A binder for this site has to cover exposed leucine, methionine and phenylalanine side chains while accommodating the polar backbone and charged groups of the loops around them. The target is CheD, a probable chemoreceptor glutamine deamidase from Bacteroidia, and the starting design is an 81-residue helical minibinder. Nothing here is measured: structures and outcomes alike are computed predictions.

Target sequence: MRVSKDPQWVTTVLGSCVAVCFIDRKRKIGGINHYMLPYWNGDGLESPKFGNVAILQLLKKMLDFGSNKEDIVCKIFGGGEVLGEQNSVFNVGKRNIELAFRMVSDLGISITGSSTGGKMGRKIHFNTGTGEVLQKYLVKSTNKDKK

Starting binder: MSPYDFFMDFMHKNPHATRKSIEKFLKKFKKRYTRKEYKAVILLLRELAKPIASNGFFTDYTPEEIEEILSLLNEKLKELQ

This is the structural model for those sequences.
Amino acid sequence: MRVSKDPQWVTTVLGSCVAVCFIDRKRKIGGINHYMLPYWNGDGLESPKFGNVAILQLLKKMLDFGSNKEDIVCKIFGGGEVLGEQNSVFNVGKRNIELAFRMVSDLGISITGSSTGGKMGRKIHFNTGTGEVLQKYLVKSTNKDKK
Amino acid sequence: MSPYDFFMDFMHKNPHATRKSIEKFLKKFKKRYTRKEYKAVILLLRELAKPIASNGFFTDYTPEEIEEILSLLNEKLKELQ
């Protein structure tokens, strides 16, 4: 998780994990997290490694930095089916996507852009001052996939 | 219990999973579920063990702990050939 009042580019690589990007353009406060498993059900230790915890902690830190929820907009990326046919067993990417859209909508935060799902990984660069996201798909060579 | 629920139960109850706890989990998983499901959980755990830019699932682990986990997972994948 990263929240900054100083504009900077944050880079992350996304397989089946999802990144949630919050931006307050008025105050140039931007935050990004990513999570790899969707739901902490209350058993065991609370951890931001789970999406429901991670998203709420990201919002809380934005507000602690002086943002107002009404001025925050969101972009969502990732959740690719990068494990091939094994994805049908767990559907972790799909579950991570569904959690992000549901929670952000329930928080009343507008989603202004997204690139989720598909079969490829992603590299994203998020600007914490402007909210701009640059994305590249991680393409595999077919010759390398034959091993 | 679905393979997903069994996996998530392990992850919730083992916030600092080690090579040994993962190996024990994989033995139980293998006895309970199909070969396809077993391969899928190994690949999922391997994805979780890879570092990511700011926060990976295992970010508070030493490189040696990560390598022990990855070594186990790669070993189990080879056994499925």

Each round makes replacements in the parent, meaning the best binder so far, and is compared with it.

In round 1, the p.Ala40Met/p.Val41Ile variant is predicted to lose affinity. In the binder's third helix, Ala40 lies against target Gln86, Val89 and Phe90. Met40 keeps Phe90 but trades the others for Leu83 and Glu85, while Ile41 stays on Phe90. Binder Pro15, Leu43 and Leu44 lose contacts, suggesting that the added bulk unseats the binder.

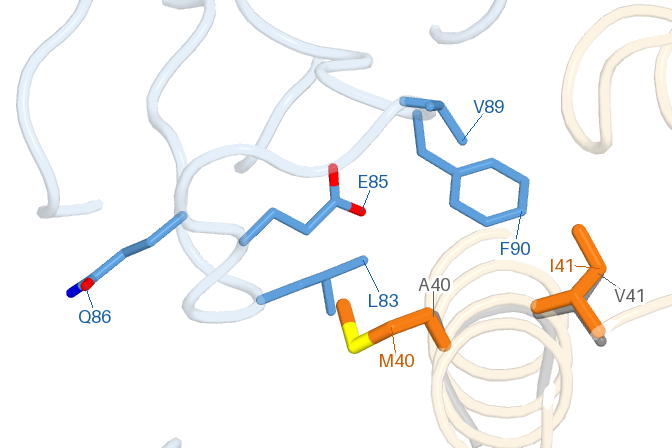
Replacements p.Ala40Met/p.Val41Ile near target Leu83, Gln86, Val89 and Phe90, with old side chains gray, new ones orange and target residues blue. Here and below, any dashes link polar atoms that lie close in one sampled model; the discussion ignores those that don't recur across predictions.

If p.Arg35Lys (round 2) is tested, it should come out about level with the parent. This third-helix position keeps its positive charge and has no steady target contact with either side chain.

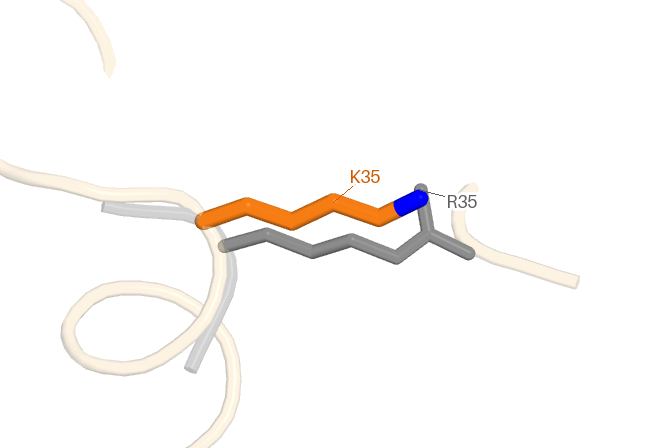
Replacement p.Arg35Lys, with no target residue close enough to draw.

As a variant of the parent, p.Pro3Leu/p.Phe7Ser (round 3) is predicted to be a much weaker binder. In the first helix, Pro3 rests on target Phe90 and Phe7 on target Leu37. The variant cannot be placed reliably. Exchanging an aromatic ring for a small hydroxyl plausibly uncovers Leu37, although Leu3 may also contribute.

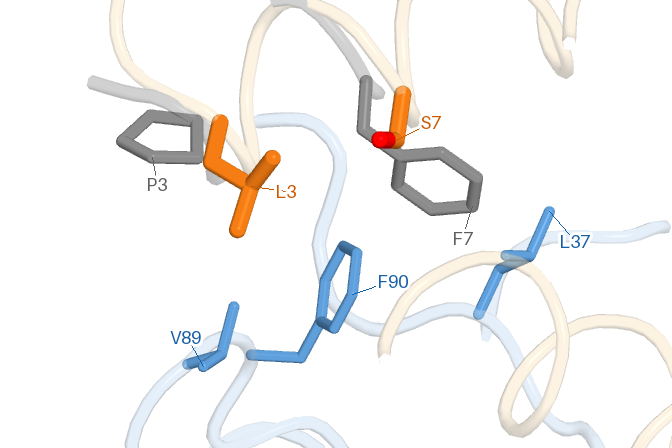
Replacements p.Pro3Leu/p.Phe7Ser near target Leu37, Val89 and Phe90.

If the binder undergoes p.Met11Arg/p.Pro51Ser (round 4), its complex is expected to form much more readily. In the first helix, Arg11 keeps methionine's contact with target Leu37 and adds Phe50, presumably through its long aliphatic stem. In the third, Ser51 hydrogen-bonds to target His34, where proline had no steady contact, and may also relieve helical strain.

Nearby, binder Met8 gains target Pro38, Pro15 gains Ser47, and His12 forms a backbone-to-backbone hydrogen bond with Leu45. Binder Asn55 gives up its backbone bond to His34, and Phe57 its packing on Lys49. The two replacements cannot be credited separately, and both pass into the new parent.

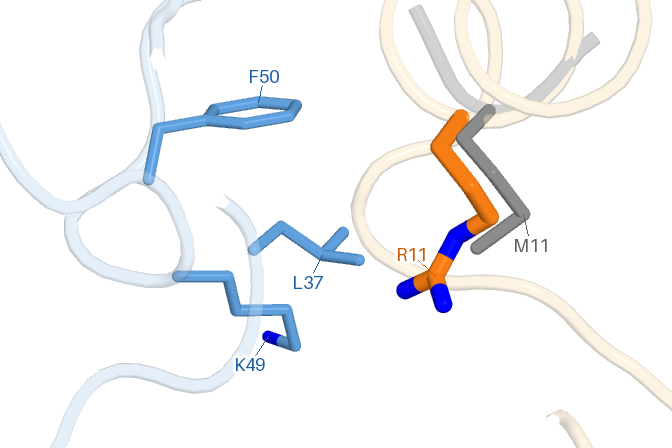
Replacement p.Met11Arg near target Leu37, Lys49 and Phe50.

The p.Phe29Tyr/p.Leu48Ser variant (round 5) is predicted to lose much of its affinity. Phe29, in the second helix, meets target Phe90, and Leu48, in the third, covers target Met36. No dependable pose emerges for the variant. Both replacements put hydroxyls at nonpolar contacts, so either could be responsible.

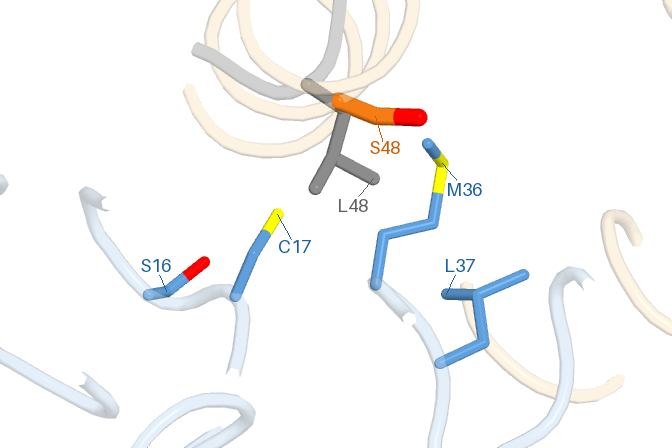
Replacement p.Leu48Ser, overlaid on the parent's pose, near target Ser16, Cys17, Met36 and Leu37.

On testing, p.Phe7Tyr/p.Phe58Gly (round 6) should fall behind the parent. Tyr7 preserves the packing on target Leu37 and Phe90. In the binder's loop, however, Gly58 loses the ring's contacts with target Met1, Thr12, Ile32, Asn33 and His34. Binder Asn55 also loses its hydrogen bonds to Thr12 and Val13, and His12 leaves Asn41, although Glu47 gains Gly15. A loosened loop is the likelier cause.

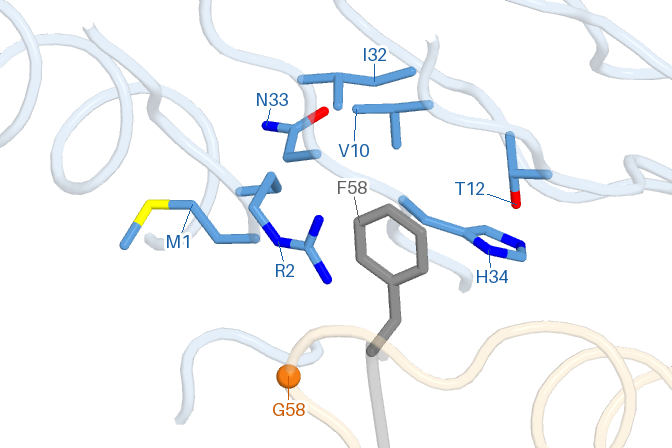
Replacement p.Phe58Gly near target Met1, Thr12, Ile32, Asn33 and His34.

Relative to the parent, p.His12Leu/p.Lys13Val (round 7) is modelled as a far weaker binder. His12, in the first helix, hydrogen-bonds to the backbone of target Tyr39 and Leu45 and packs on Trp40, Asn41 and Phe50. Leu12 retains only Trp40 and Phe50, and Val13 drops lysine's marginal contact with target Asp43 and Leu45. Binder Met8 and Pro15 also lose contacts. Nonpolar packing alone appears insufficient for this target loop.

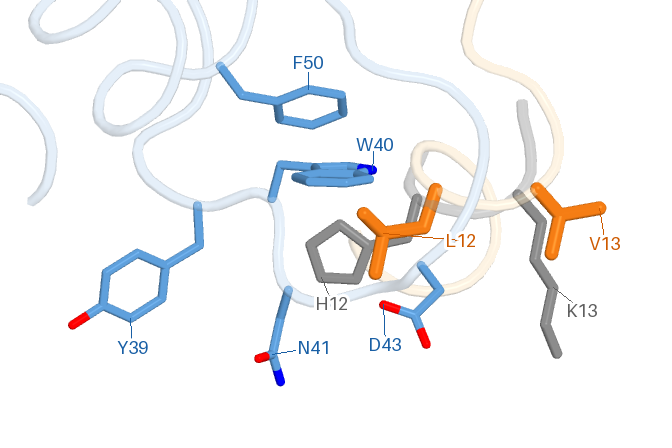
Replacements p.His12Leu/p.Lys13Val near target Tyr39, Trp40, Asn41, Asp43 and Phe50.

With p.Tyr4Leu (round 8), the complex is expected to form far less readily. Leucine at this first-helix position touches target Phe90 and Arg95 just as tyrosine does, so the contacts do not explain the loss. A flat ring may suit the phenyl and guanidinium groups better than a branched chain.

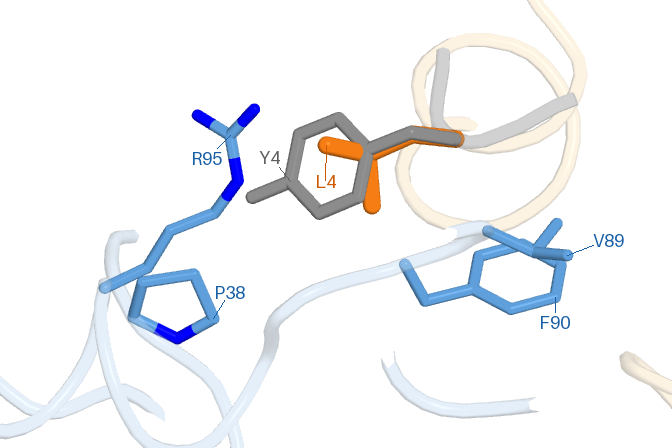
Replacement p.Tyr4Leu near target Pro38, Val89, Phe90 and Arg95.

The p.Tyr4Glu/p.Met8Lys variant (round 9) shows a large predicted loss of affinity. Its position on the target is uncertain. Charges replace both the ring on target Phe90 and Arg95 and the methionine on Leu37, Pro38 and Phe50. Any attraction between Glu4 and Arg95 seems unable to offset placing charges on this largely nonpolar surface.

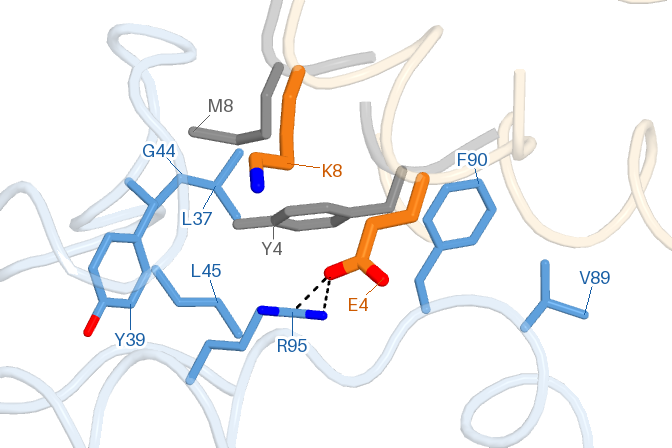
Replacements p.Tyr4Glu/p.Met8Lys near target Leu37, Tyr39, Phe90 and Arg95.

If tested, p.His12Asp/p.Lys50Asp (round 10) should trail the parent by a wide margin. Asp12 loses histidine's hydrogen bonds and packs only on target Leu45, perhaps repelled by target Asp43 and Glu46. Third-helix position 50 has no steady contact before or after, but binder Asp60 loses its salt bridge to target Lys49. Either new charge could contribute.

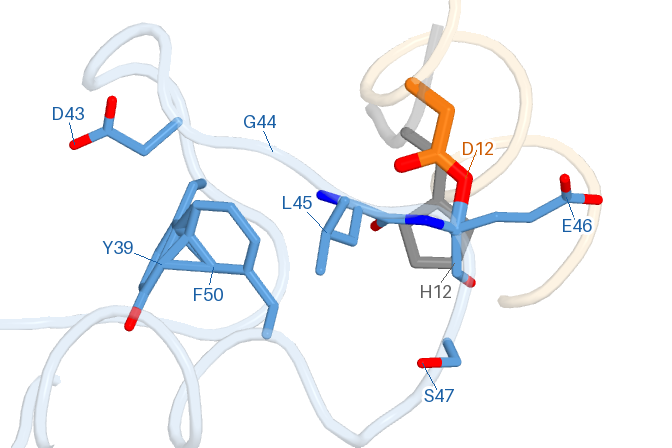
Replacement p.His12Asp near target Tyr39, Asp43, Leu45, Glu46 and Phe50.

As a variant of the parent, p.Gly56Asp (round 11) is predicted to be a stronger binder. Glycine at this loop position has no steady contact, whereas aspartate forms a salt bridge with Arg2 on a target strand. That charge pairing probably accounts for the gain, and the variant becomes the parent.

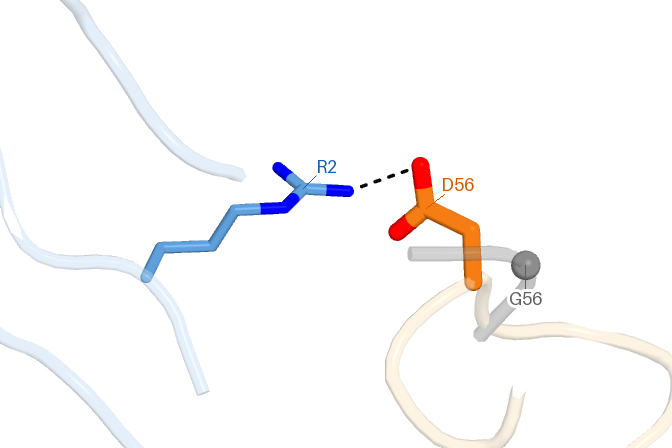
Replacement p.Gly56Asp near target Arg2.

If the binder undergoes p.Lys28Glu/p.Lys39Arg (round 12), its complex should form about as readily. Neither lysine engages the target steadily. Glu28, in the second helix, remains free of it, and Arg39, in the third, only grazes target Gln86 and Lys147.

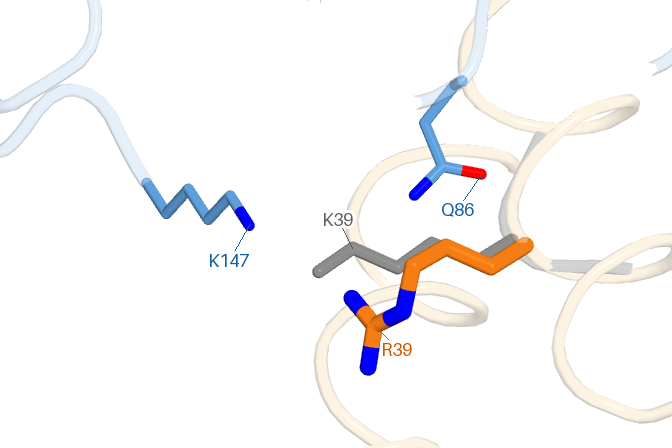
Replacement p.Lys39Arg near target Gln86 and Lys147.

The p.Asn55Phe variant (round 13) is predicted to lose affinity sharply. In the binder's loop, Asn55 hydrogen-bonds to target Thr12 and the backbone of Val13. Phenylalanine cannot make these bonds and instead lies on target His34, while binder Phe57 loses Thr12, Ile32 and Asn33. The small amide apparently holds the loop in position for its aromatic neighbor to pack.

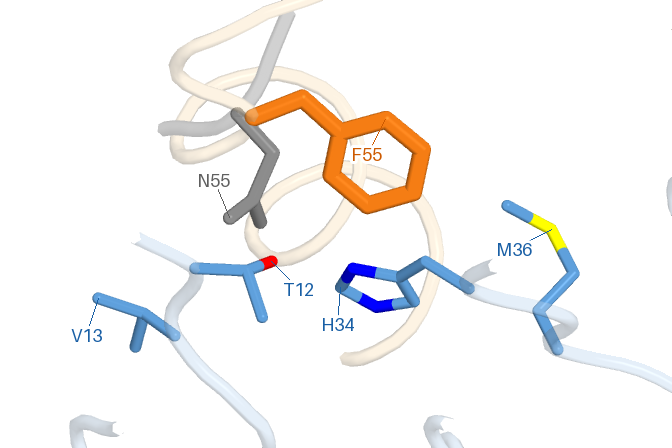
Replacement p.Asn55Phe near target Thr12, Val13, His34 and Met36.

If p.His12Asn (round 14) is tested, it should roughly match the parent. Asn12 keeps the packing on target Trp40, Asn41 and Phe50 and hydrogen-bonds to the Asn41 backbone. The bonds to Tyr39 and Leu45 disappear, as does binder Arg11's contact with Phe50. Set against the leucine and aspartate variants, this suggests that the position needs a neutral hydrogen-bonding side chain, with no strict need for a ring.

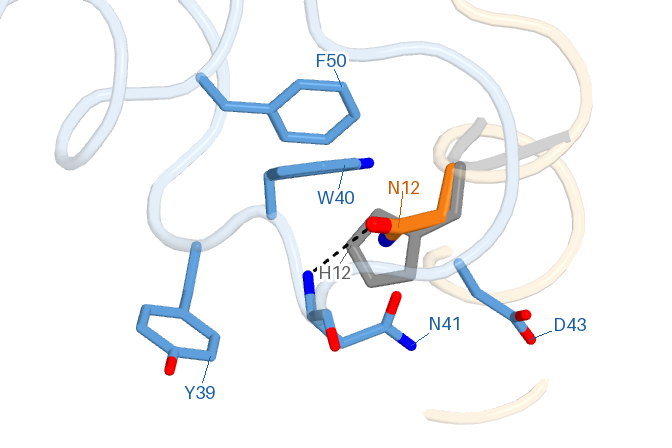
Replacement p.His12Asn near target Tyr39, Trp40, Asn41 and Phe50.

On its own, p.Lys39Arg (round 15) is modelled as about as effective a binder as the parent. Arginine preserves the charge and merely brushes target Gln86, which lysine does not steadily reach.

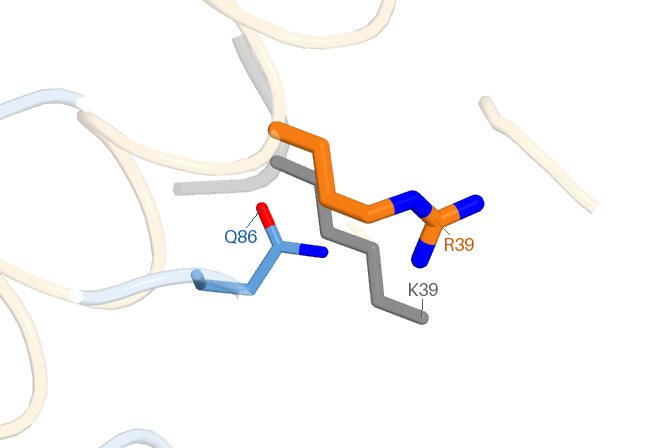
Replacement p.Lys39Arg near target Gln86.

With p.Asp9Ala/p.His12Asn (round 16), the complex is expected to form about as readily. First-helix position 9 has no steady contact in either form. Asn12 again packs on target Trp40, Asn41 and Phe50, here bonding to the backbone of both Tyr39 and Asn41, which supports its standing in for histidine.

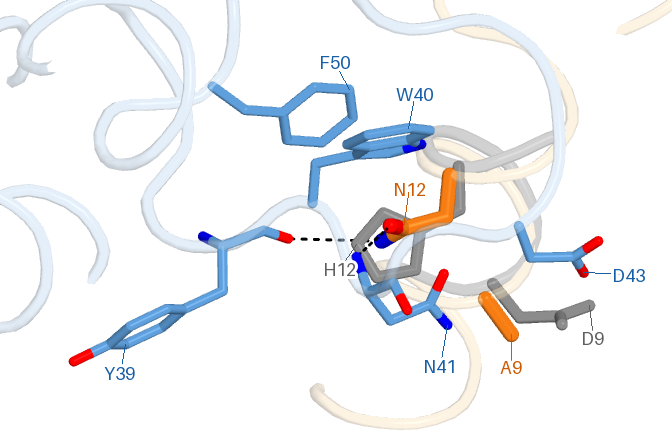
Replacements p.Asp9Ala/p.His12Asn near target Tyr39, Trp40, Asn41 and Phe50.

The p.Lys28Glu variant (round 17) is predicted to keep roughly the parent's affinity. Neither side chain has a steady target partner, which probably explains why the charge reversal is tolerated.

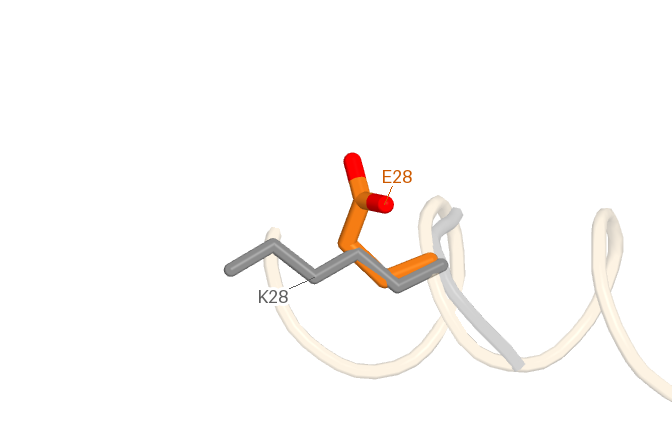
Replacement p.Lys28Glu, with no target residue within drawing range.

If tested, p.Thr59Asp (round 18) should come out about even with the parent. Unlike Asp56 in the same loop, Asp59 finds no steady partner, and threonine has none either. Binder Glu47 adds packing on target Ser16 without evident benefit.

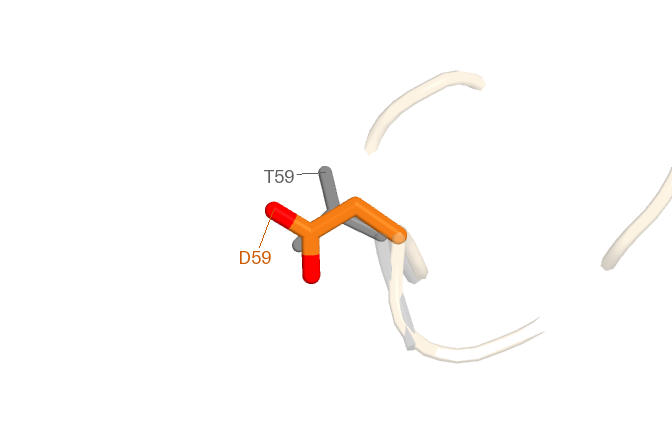
Replacement p.Thr59Asp, with no target residue near enough to show.

As a variant of the parent, p.Glu23Lys (round 19) is expected to bind about equally well. This second-helix position makes no steady target contact with either charge.

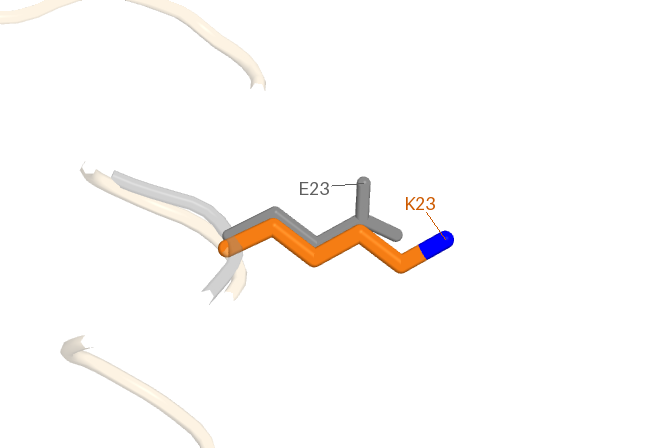
Replacement p.Glu23Lys, with no target residue close enough to appear.

The best design overall comes from round 11 and carries p.Met11Arg/p.Pro51Ser/p.Gly56Asp. It is predicted to bind far better than the starting design, with a confidently modelled interface.

Final binder: MSPYDFFMDFRHKNPHATRKSIEKFLKKFKKRYTRKEYKAVILLLRELAKSIASNDFFTDYTPEEIEEILSLLNEKLKELQ

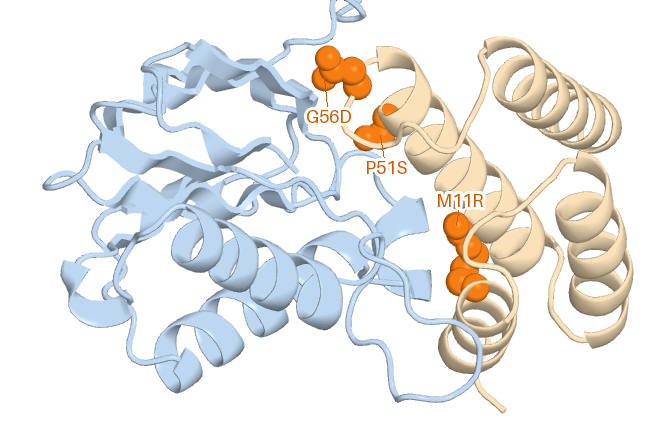
The whole final complex, with the target pale blue, the binder pale orange and side chains that differ from the start as orange spheres.

The predictions favor a binder that covers target Leu37 and Phe90 with nonpolar side chains. Binder Tyr4 against Phe90 and Arg95 has the most direct support, and an aromatic ring seems important there. Phe7, Met8, Phe29 and Leu48, the last on target Met36, also appear worth keeping, although each changes only alongside another replacement. Arg11 on target Leu37 and Phe50 and Ser51 bonded to His34 are favored as a pair.

Around this surface, the predictions favor matched polar groups: histidine or asparagine at binder position 12 for the target's Tyr39 to Asn41 loop, Asn55 for Thr12 and Val13, and Asp56 for Arg2. Binder Phe57 and Phe58 supply aromatic packing around target His34, with Phe57 occupying the Thr12, Ile32 and Asn33 patch in the final model.

The predictions disfavor added bulk at binder positions 40 and 41 together, hydroxyls or charges on the nonpolar contacts, leucine or aspartate at 12, phenylalanine at 55 and glycine at 58. The replacements tried at positions 9, 23, 28, 35, 39 and 59, which have little or no contact with the target, leave predicted binding essentially unchanged.